User: The target is the ABC transporter Uup C-terminal domain-containing protein from Chloroflexota.

Target sequence: MKRRTRPDPEPPVPEPLPDLPSNPAERAQAYQQTVLQYEALDQQIDALLQSSGGRTEDLSDEAFVRYRELADLRDLTYNRMKALERGLFDEV

Starting antibody Fv, numbered sequentially along each chain: VH: EVQLVESGGGLVQPGGSLRLSCAASGFTFTGFYIHWVRQAPGKGLEWVASIYTLVNVKYYADSVKGRFTISADTSKNTAYLQMNSLRAEDTAVYYCARGGTDDDGRLLAYWGQGTLVTVSS VL: DIQMTQSPSSLSASVGDRVTITCRASQSIRSVLAWYQQKPGKAPKLLIYSASTLESGVPSRFSGSRSGTDFTLTISSLQPEDFATYYCQQYYSSPTLTFGQGTKVEIK

Modelled complex:
């Protein structure tokens, strides 16, 4: 049963990312920056998994904690990337 | 060699503000966690705040949330701790610290010398 | 939050003694625990990480072990330079870093 509303223990909550820029040029620049950040996190996750044979269950305790952290950061960055992308194309 | 040098400590009245700096050398700042850890006189170590410089994500201890702000300027290889609404219990030596090799930014392998902050009414 | 309970708070020992310091986590942290040494007026120094791995340059008389949520730092033969305060630190709930209260080791 995976009925739990949050994990046990509770992870630290990062500070929310900055509000989206309203200026279209600034928003486009923020989008490009966020894409690069997402790709950097994804590359770090891939490198971590390669060092353990490509499987998360084969990670050492320390590597598992690092993986969990990087995955959470990637998810935050992905959500920001999609929000910036929508802002760029939602208005005609 | 990796070096961290704190500055900006001093005497301040309760309710006041101070900004601490942590100047780093010997490594590329981006992609590391930078941590602030404090130690009240005669007391143990207490984690204060962290920043992951790759994505500028920040974390704070409950005791300082809303009052302290961590930041980093990667072009200056420097991290900062802005401390507002200071209280007597914030009196401590403040250390900045960094992890070891590329894959363990959660260990505190490198420490600065510390800077003393005294909050006295 | 994960609590780290360290014991004893202080101890006195003679040069050559075997010294044992313990640290207990309030919940599982796997092996994601570090030990630090701090001498008066100095910043802490990393001794051991991953519960049992010695940091480079640390003398082999230092060792660490884990049994469940109980962690032990052992100094097999205490030397005069080992007079210091020792801290455990969890980094399982990264980046939240929680330290034990410290153990002051005094030379008898």
């Amino acid at each position: 049963m995976k009925r739990r509303t949050r994990p046990d223990p509770e992870p630290p909550v990062p500070e929310p990312l900055p509000d989206l820029p309203s200026n279209p040029a600034e928003r486009a620049q923020a989008y490009q920056q966020t894409v690069l950040q997402y790709e950097a996190l994804d590359q770090q996750i891939d490198a971590l998994l390669q060092s353990s044979g490509g499987r998360t269950e084969d990670l050492s305790d320390e590597a598992f904690v690092r993986y969990r952290e990087l995955a959470d950061l990637r998810d935050l960055t992905y959500n920001r990337m999609k929000a910036l992308e929508r802002g760029l194309f939602d208005e005609v | 060699e990796v070096q961290l040098v704190e500055s900006g400590g001093g005497l301040v009245q309760p309710g006041g503000s101070l900004r601490l700096s942590c100047a780093a050398s010997g490594f590329t700042f981006t992609g590391f966690y930078i941590h602030w850890v404090r130690q009240a006189p005669g007391k143990g170590l207490e984690w204060v705040a962290s920043i992951y410089t790759l994505v500028n994500v920040k974390y704070y201890a409950d005791s300082v949330k809303g009052r302290f702000t961590i930041s980093a300027d990667t072009s200056k290889n420097t991290a900062y701790l802005q401390m507002n609404s200071l209280r007597a219990e914030d009196t401590a030596v403040y250390y900045c610290a960094r992890g070891g090799t590329d894959d363990d930014g959660r260990l505190l392998a490198y420490w600065g010398q510390g800077t003393l902050v005294t909050v006295s009414s | 939050d994960i609590q780290m309970t360290q014991s004893p708070s202080s101890l006195s020992a003679s040069v050559g003694d075997r010294v044992t310091i313990t640290c207990r986590a309030s919940q599982s942290i796997r092996s994601v625990l570090a030990w630090y040494q701090q001498k008066p007026g100095k910043a802490p120094k990393l001794l051991i990480y991953s519960a049992s791995t010695l940091e480079s340059g640390v003398p082999s008389r230092f060792s660490g072990s884990r049994s469940g949520t109980d962690f032990t730092l052992t100094i097999s033969s205490l030397q005069p330079e080992d007079f210091a305060t020792y801290y455990c630190q969890q980094y399982y709930s990264s980046p939240t870093l929680t330290f034990g209260q410290g153990t002051k080791v005094e030379i008898k």

Every effect on binding here is a computed judgement of a predicted interface, with neither structures nor outcomes measured.

What does light-chain P95V do?

Advisor: It comes out about level in the prediction, so the starting design remains the current lead. In CDR-L3, Pro95 only grazes target Pro12, whereas valine rests against both Pro12 and Val13. That added nonpolar contact brings no clear benefit.

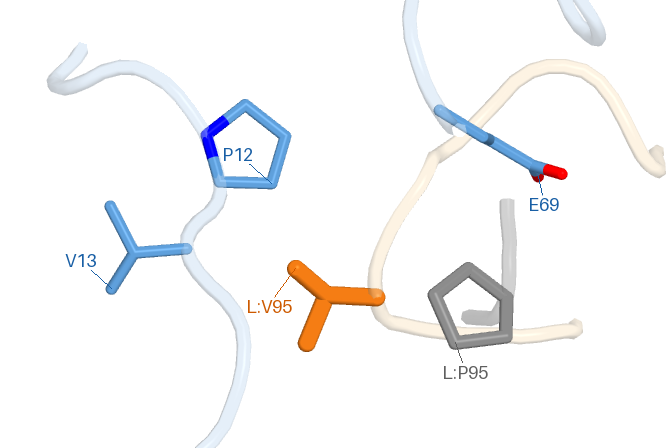
Light-chain P95V is shown near target Pro12, Val13 and Glu69, with the old side chain gray, the new one orange and the target's residues blue. These views use one predicted model apiece and draw its polar contacts as dashes; the description keeps to bonds found in a majority of the models.

User: What about light-chain V32N?

Advisor: This mutant falls far behind in the prediction and is dropped. Val32 in CDR-L1 sits against target Asp61 and Val65. The mutant has no reliable modelled placement, but a polar amide plausibly makes a poor partner for the target's valine.

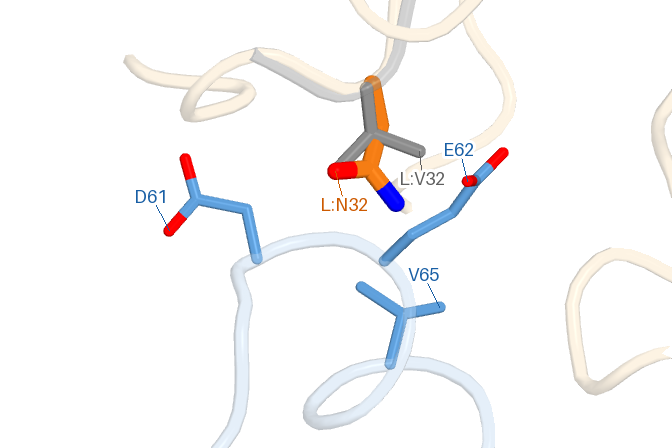
Light-chain V32N is overlaid on the earlier pose, beside target Asp61, Glu62 and Val65.

User: How does heavy-chain Y59G fare?

Advisor: The prediction puts it far behind, so tyrosine stays. This CDR-H2 residue lies against Val13 and Pro14 in a target loop. Glycine removes the ring and loosens the backbone. Either could matter, though the mutant's pose is too uncertain to tell.

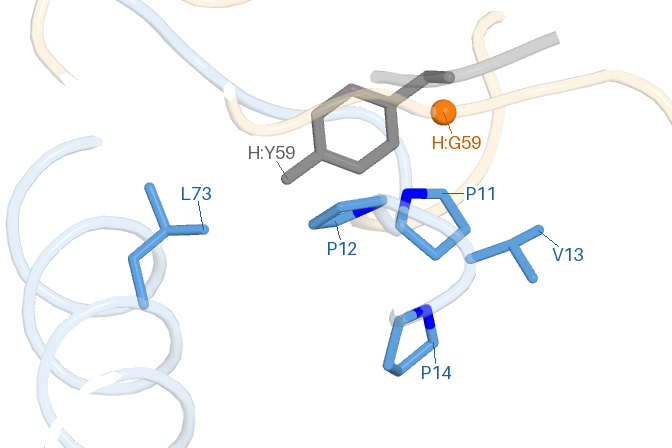
Heavy-chain Y59G is shown with target Pro12, Val13, Pro14 and Leu73.

User: And light-chain S94R?

Advisor: It comes out behind and is not kept. Ser94 in CDR-L3 lightly brushes target Val65 and Glu69. Arginine might seem a natural partner for that glutamate, but no dependable pose emerges to support a pairing. Its bulk may be hard to accommodate.

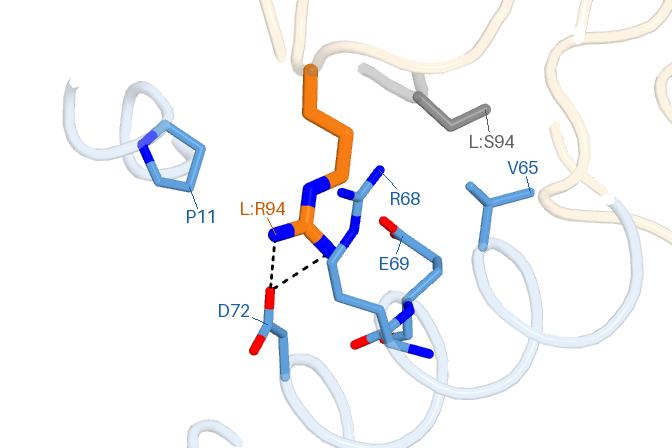
Light-chain S94R appears among target Val65, Arg68, Glu69 and Asp72.

User: What happens with heavy-chain V55S plus light-chain R30K and Y92W?

Advisor: Together they land far behind the current lead, and none is retained. Heavy-chain Val55 ordinarily touches target Gln37. Light-chain Arg30 forms a salt bridge with target Asp61 and leans on Phe64, while light-chain Tyr92 contacts target Val65 and makes a backbone hydrogen bond to Arg68. The mutant cannot be placed with confidence, and no single swap can be blamed.

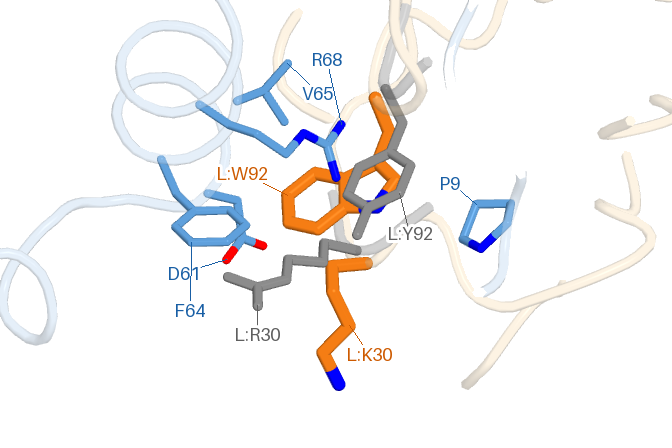
Light-chain R30K and Y92W are overlaid on the earlier pose, near target Asp61, Phe64, Val65 and Arg68.

User: What does light-chain V32W give?

Advisor: It trails in the prediction, so valine stays against target Asp61 and Val65. Tryptophan's contacts are uncertain. Since asparagine also loses here, the position seems to prefer a side chain that is both compact and nonpolar.

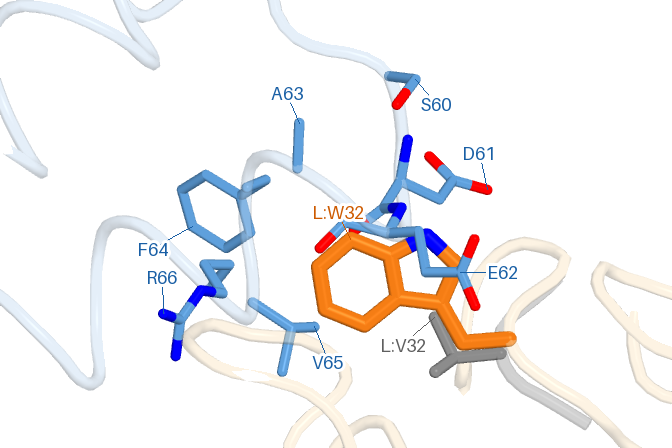
Light-chain V32W is superimposed on the earlier pose, by target Asp61, Glu62 and Val65.

User: How about light-chain S93T?

Advisor: This swap comes out ahead in the prediction and gives a new lead. Ser93 in CDR-L3 scarcely reaches target Arg68, while threonine settles against target Pro9, whose ring probably suits the extra methyl group. Light-chain Ile2 also meets that proline, and heavy-chain Tyr60 meets target Glu15, although light-chain Arg30 loses its salt bridge to target Asp61.

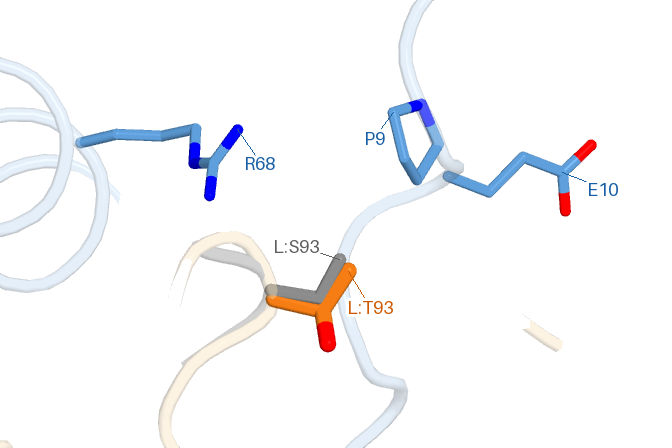
Light-chain S93T is shown beside target Pro9, Glu10 and Arg68.

User: What about heavy-chain Y33V with light-chain Y49D and Y91I?

Advisor: The combination is far behind in the prediction and is discarded. In the current lead, heavy-chain Tyr33 skims target Glu69 and Leu73, and light-chain framework Tyr49 skims target Glu62. Neither replacement holds a contact. Light-chain Tyr91 packs against target Glu62, whereas isoleucine only grazes Val65. Lost aromatic surface and an added acid near an acidic patch could both contribute.

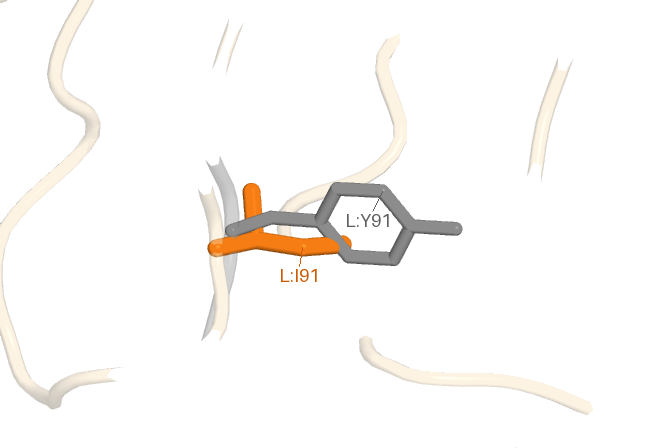
Light-chain Y91I is shown with the old binder overlaid on the new pose.

User: And heavy-chain Y33V alone?

Advisor: It comes out behind, though by less than the triple swap, and is not kept. Valine in this CDR-H1 position makes no lasting target contact, and heavy-chain Tyr52 switches its hydrogen bond from target Gln44 to Glu69. The ring of heavy-chain Tyr33 may therefore help position its neighbours.

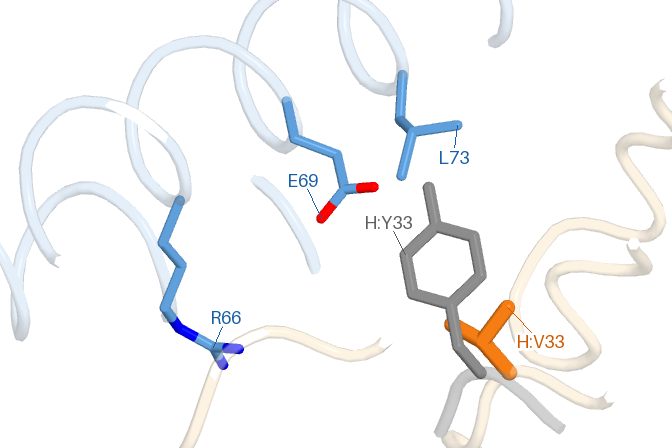
Heavy-chain Y33V appears with target Arg66, Glu69 and Leu73.

User: What does heavy-chain V57I do?

Advisor: The prediction is essentially unchanged, and the current lead stands. Either side chain in this CDR-H2 position nestles against target Pro14, Leu73 and Leu76. The hydrophobic patch appears to tolerate an extra carbon without rewarding it.

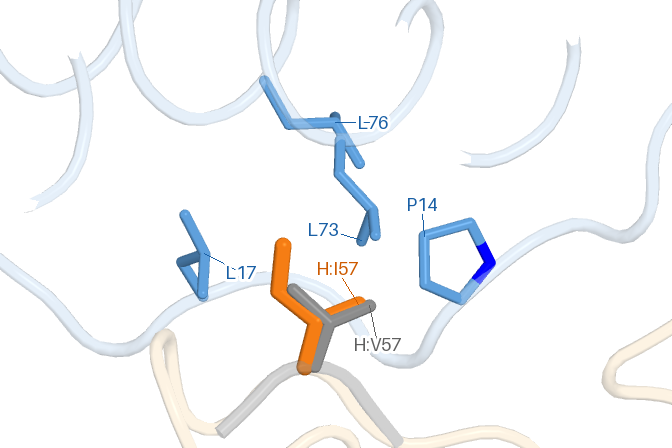
Heavy-chain V57I is shown among target Pro14, Leu17, Leu73 and Leu76.

User: How does light-chain S94Y compare?

Advisor: It falls behind, so serine stays. In the current lead, that serine hydrogen-bonds to target Glu69. Tyrosine instead lies against target Arg68 and Glu69 and bonds to Asp72. Heavy-chain contacts also rearrange, with some gained but a backbone bond to target Gln37 and packing against Pro12 and Leu76 lost. Taken with arginine's result, this suggests that large residues fit poorly here.

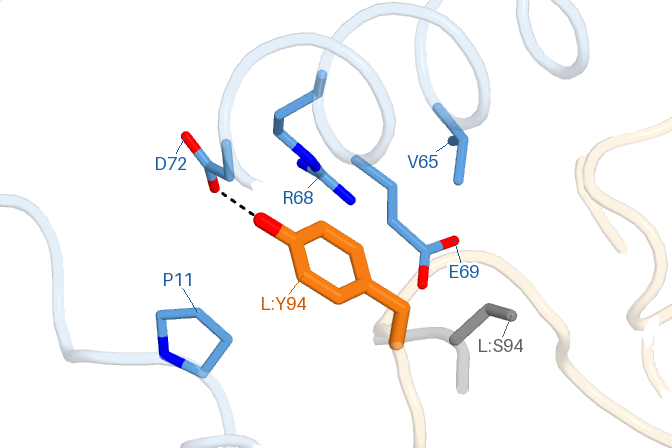
Light-chain S94Y is drawn with target Arg68, Glu69 and Asp72.

User: What about heavy-chain R106S?

Advisor: This mutant moves ahead in the prediction and becomes the current lead. Arg106 in CDR-H3 hydrogen-bonds to the backbone of target Glu62, but also presses against the similarly charged target Arg66. Serine merely brushes target Glu69, and light-chain Arg30 regains its salt bridge to target Asp61. Relief of charge repulsion may outweigh the lost contacts.

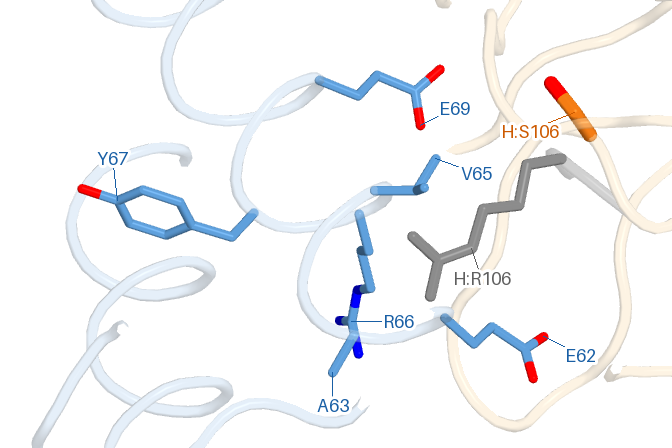
Heavy-chain R106S is shown near target Glu62, Arg66 and Glu69.

User: What comes of heavy-chain D104E with light-chain R30Y and Y91F?

Advisor: They come out far behind, and all are dropped. Beforehand, heavy-chain Asp104 sits near the like charges of target Glu62 and Glu69, light-chain Arg30 pairs with target Asp61, and light-chain Tyr91 hydrogen-bonds to target Glu62. Afterwards the binder shifts, and none of the new residues keeps a stable contact. Losing the salt bridge and hydrogen bond is a plausible cause, but the swaps' effects cannot be separated.

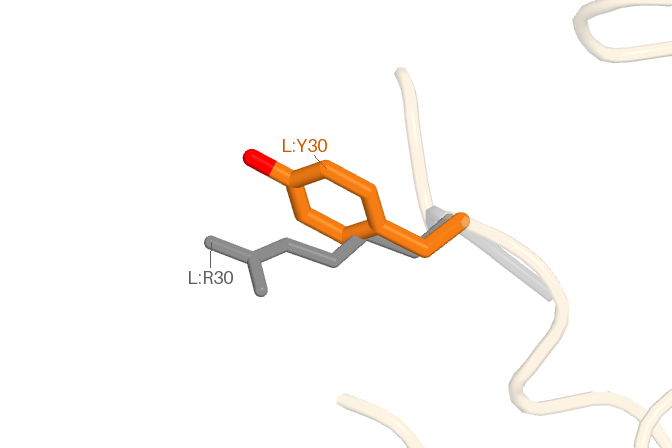
Light-chain R30Y is shown with the old binder superimposed on the new pose.

User: And heavy-chain Y33N, K58A and D103E together?

Advisor: The prediction places them behind, leaving the current lead in place. Heavy-chain Asn33 loses tyrosine's light touch on target Glu69 and Leu73. Heavy-chain Ala58 keeps the backbone-to-backbone bond with target Glu15 but gives up lysine's packing. Heavy-chain Glu103 just reaches target Arg66, where aspartate has no consistent contact. Heavy-chain Tyr52 switches partners as it does with Y33V, which hints at the missing ring without isolating it.

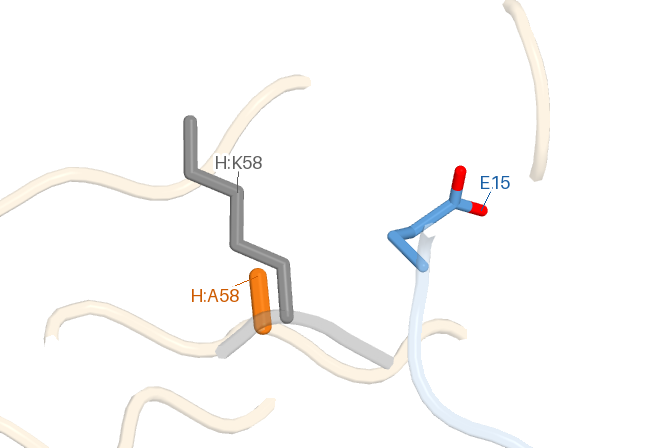
Heavy-chain K58A appears beside target Glu15.

User: How does heavy-chain G31N do?

Advisor: It comes out ahead and is carried forward. Gly31 in CDR-H1 has no regular target contact, whereas asparagine hydrogen-bonds to target Gln44 and makes a backbone hydrogen bond with Arg66. These new polar links probably more than offset a hydrogen bond lost between light-chain Ser31 and target Asp61.

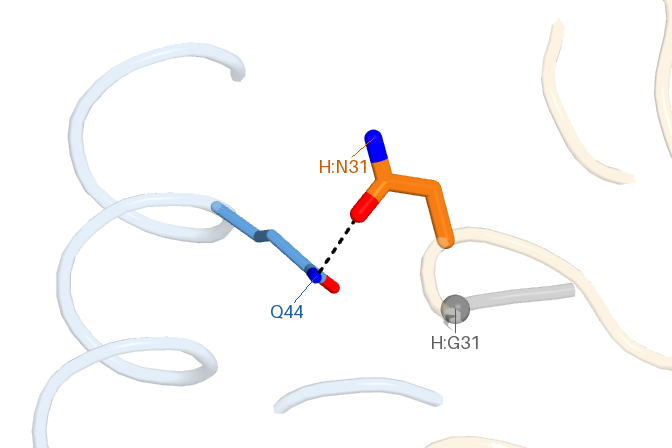
Heavy-chain G31N is shown with target Gln44.

User: What about heavy-chain F32Y, next door?

Advisor: It roughly ties with the current lead and is not adopted. Neither ring engages the target steadily, so the added hydroxyl has no evident partner there. Light-chain Ser50 loses contacts with target Glu62, at no clear cost.

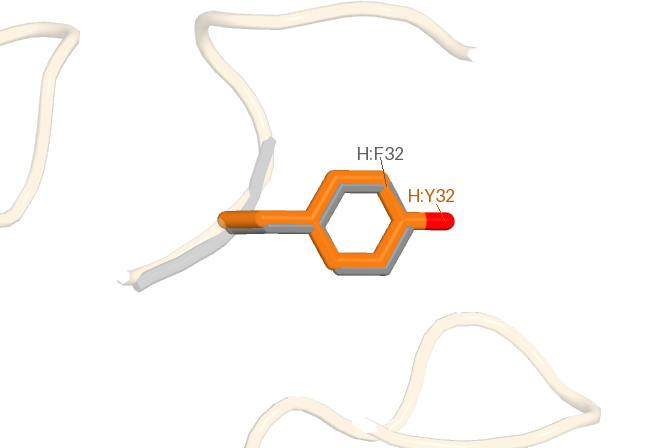
Heavy-chain F32Y is shown with no target residue close enough to draw.

User: What do heavy-chain Y52F and light-chain Y92V and T96V do together?

Advisor: They pull ahead in the prediction, and all are kept. Heavy-chain Phe52 gives up the hydrogen bond to target Gln44 but touches Leu41 as well as Leu73. Light-chain Val92 loses target Val65 while keeping Pro9 and the backbone bond to Arg68. Light-chain Val96 sits against target Pro12, which threonine only grazes, and light-chain Arg30 adds a salt bridge to target Asp8. Better nonpolar matching may explain the gain, but the credit belongs to the set.

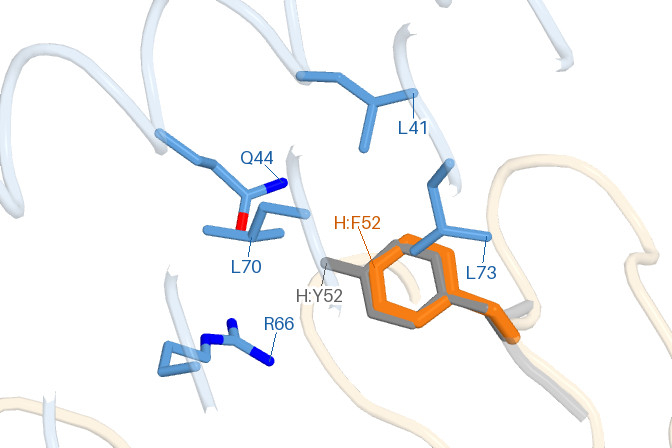
Heavy-chain Y52F is drawn among target Leu41, Gln44 and Leu73.

User: Which design is best overall?

Advisor: The design with heavy-chain G31N, Y52F and R106S and light-chain Y92V, S93T and T96V comes out far ahead of the start, with a confidently predicted interface.

Its sequence is: VH: EVQLVESGGGLVQPGGSLRLSCAASGFTFTNFYIHWVRQAPGKGLEWVASIFTLVNVKYYADSVKGRFTISADTSKNTAYLQMNSLRAEDTAVYYCARGGTDDDGSLLAYWGQGTLVTVSS VL: DIQMTQSPSSLSASVGDRVTITCRASQSIRSVLAWYQQKPGKAPKLLIYSASTLESGVPSRFSGSRSGTDFTLTISSLQPEDFATYYCQQYVTSPVLTFGQGTKVEIK

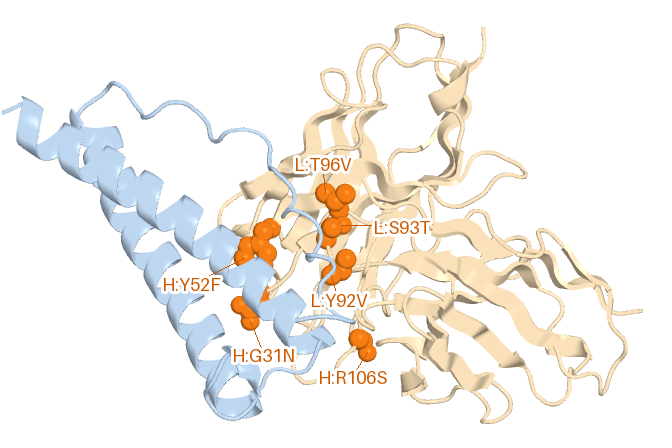
The final complex shows the target in pale blue and the binder in pale orange, with side chains that differ from the start as orange spheres.

User: What does this target want from a binder?

Advisor: The predictions favor nonpolar contact along the target's proline-rich loop: compact light-chain residues at 92, 93 and 96 against target Pro9 and Pro12, and heavy-chain Tyr59 across target Pro12 to Pro14. Beside them, the backbone of heavy-chain Lys58 pairs with target Glu15. On the helices, they favor hydrophobic heavy-chain residues at 52, 54 and 57 over target Leu41, Leu73 and Leu76, supported by the ring of heavy-chain Tyr33, with light-chain Val32 against target Val65.

The favored polar partners are heavy-chain Asn31 for target Gln44, light-chain Arg30 for target Asp8 and Asp61, and the small light-chain Ser94 for target Glu69. Light-chain Tyr91 covers target Glu62, though it and light-chain Arg30 change only in combined swaps.

The predictions argue against bulk at light-chain 32 or 94, a polar amide at light-chain 32, removing the rings at heavy-chain 33 or 59, and a long, positive side chain at heavy-chain 106 beside target Arg66.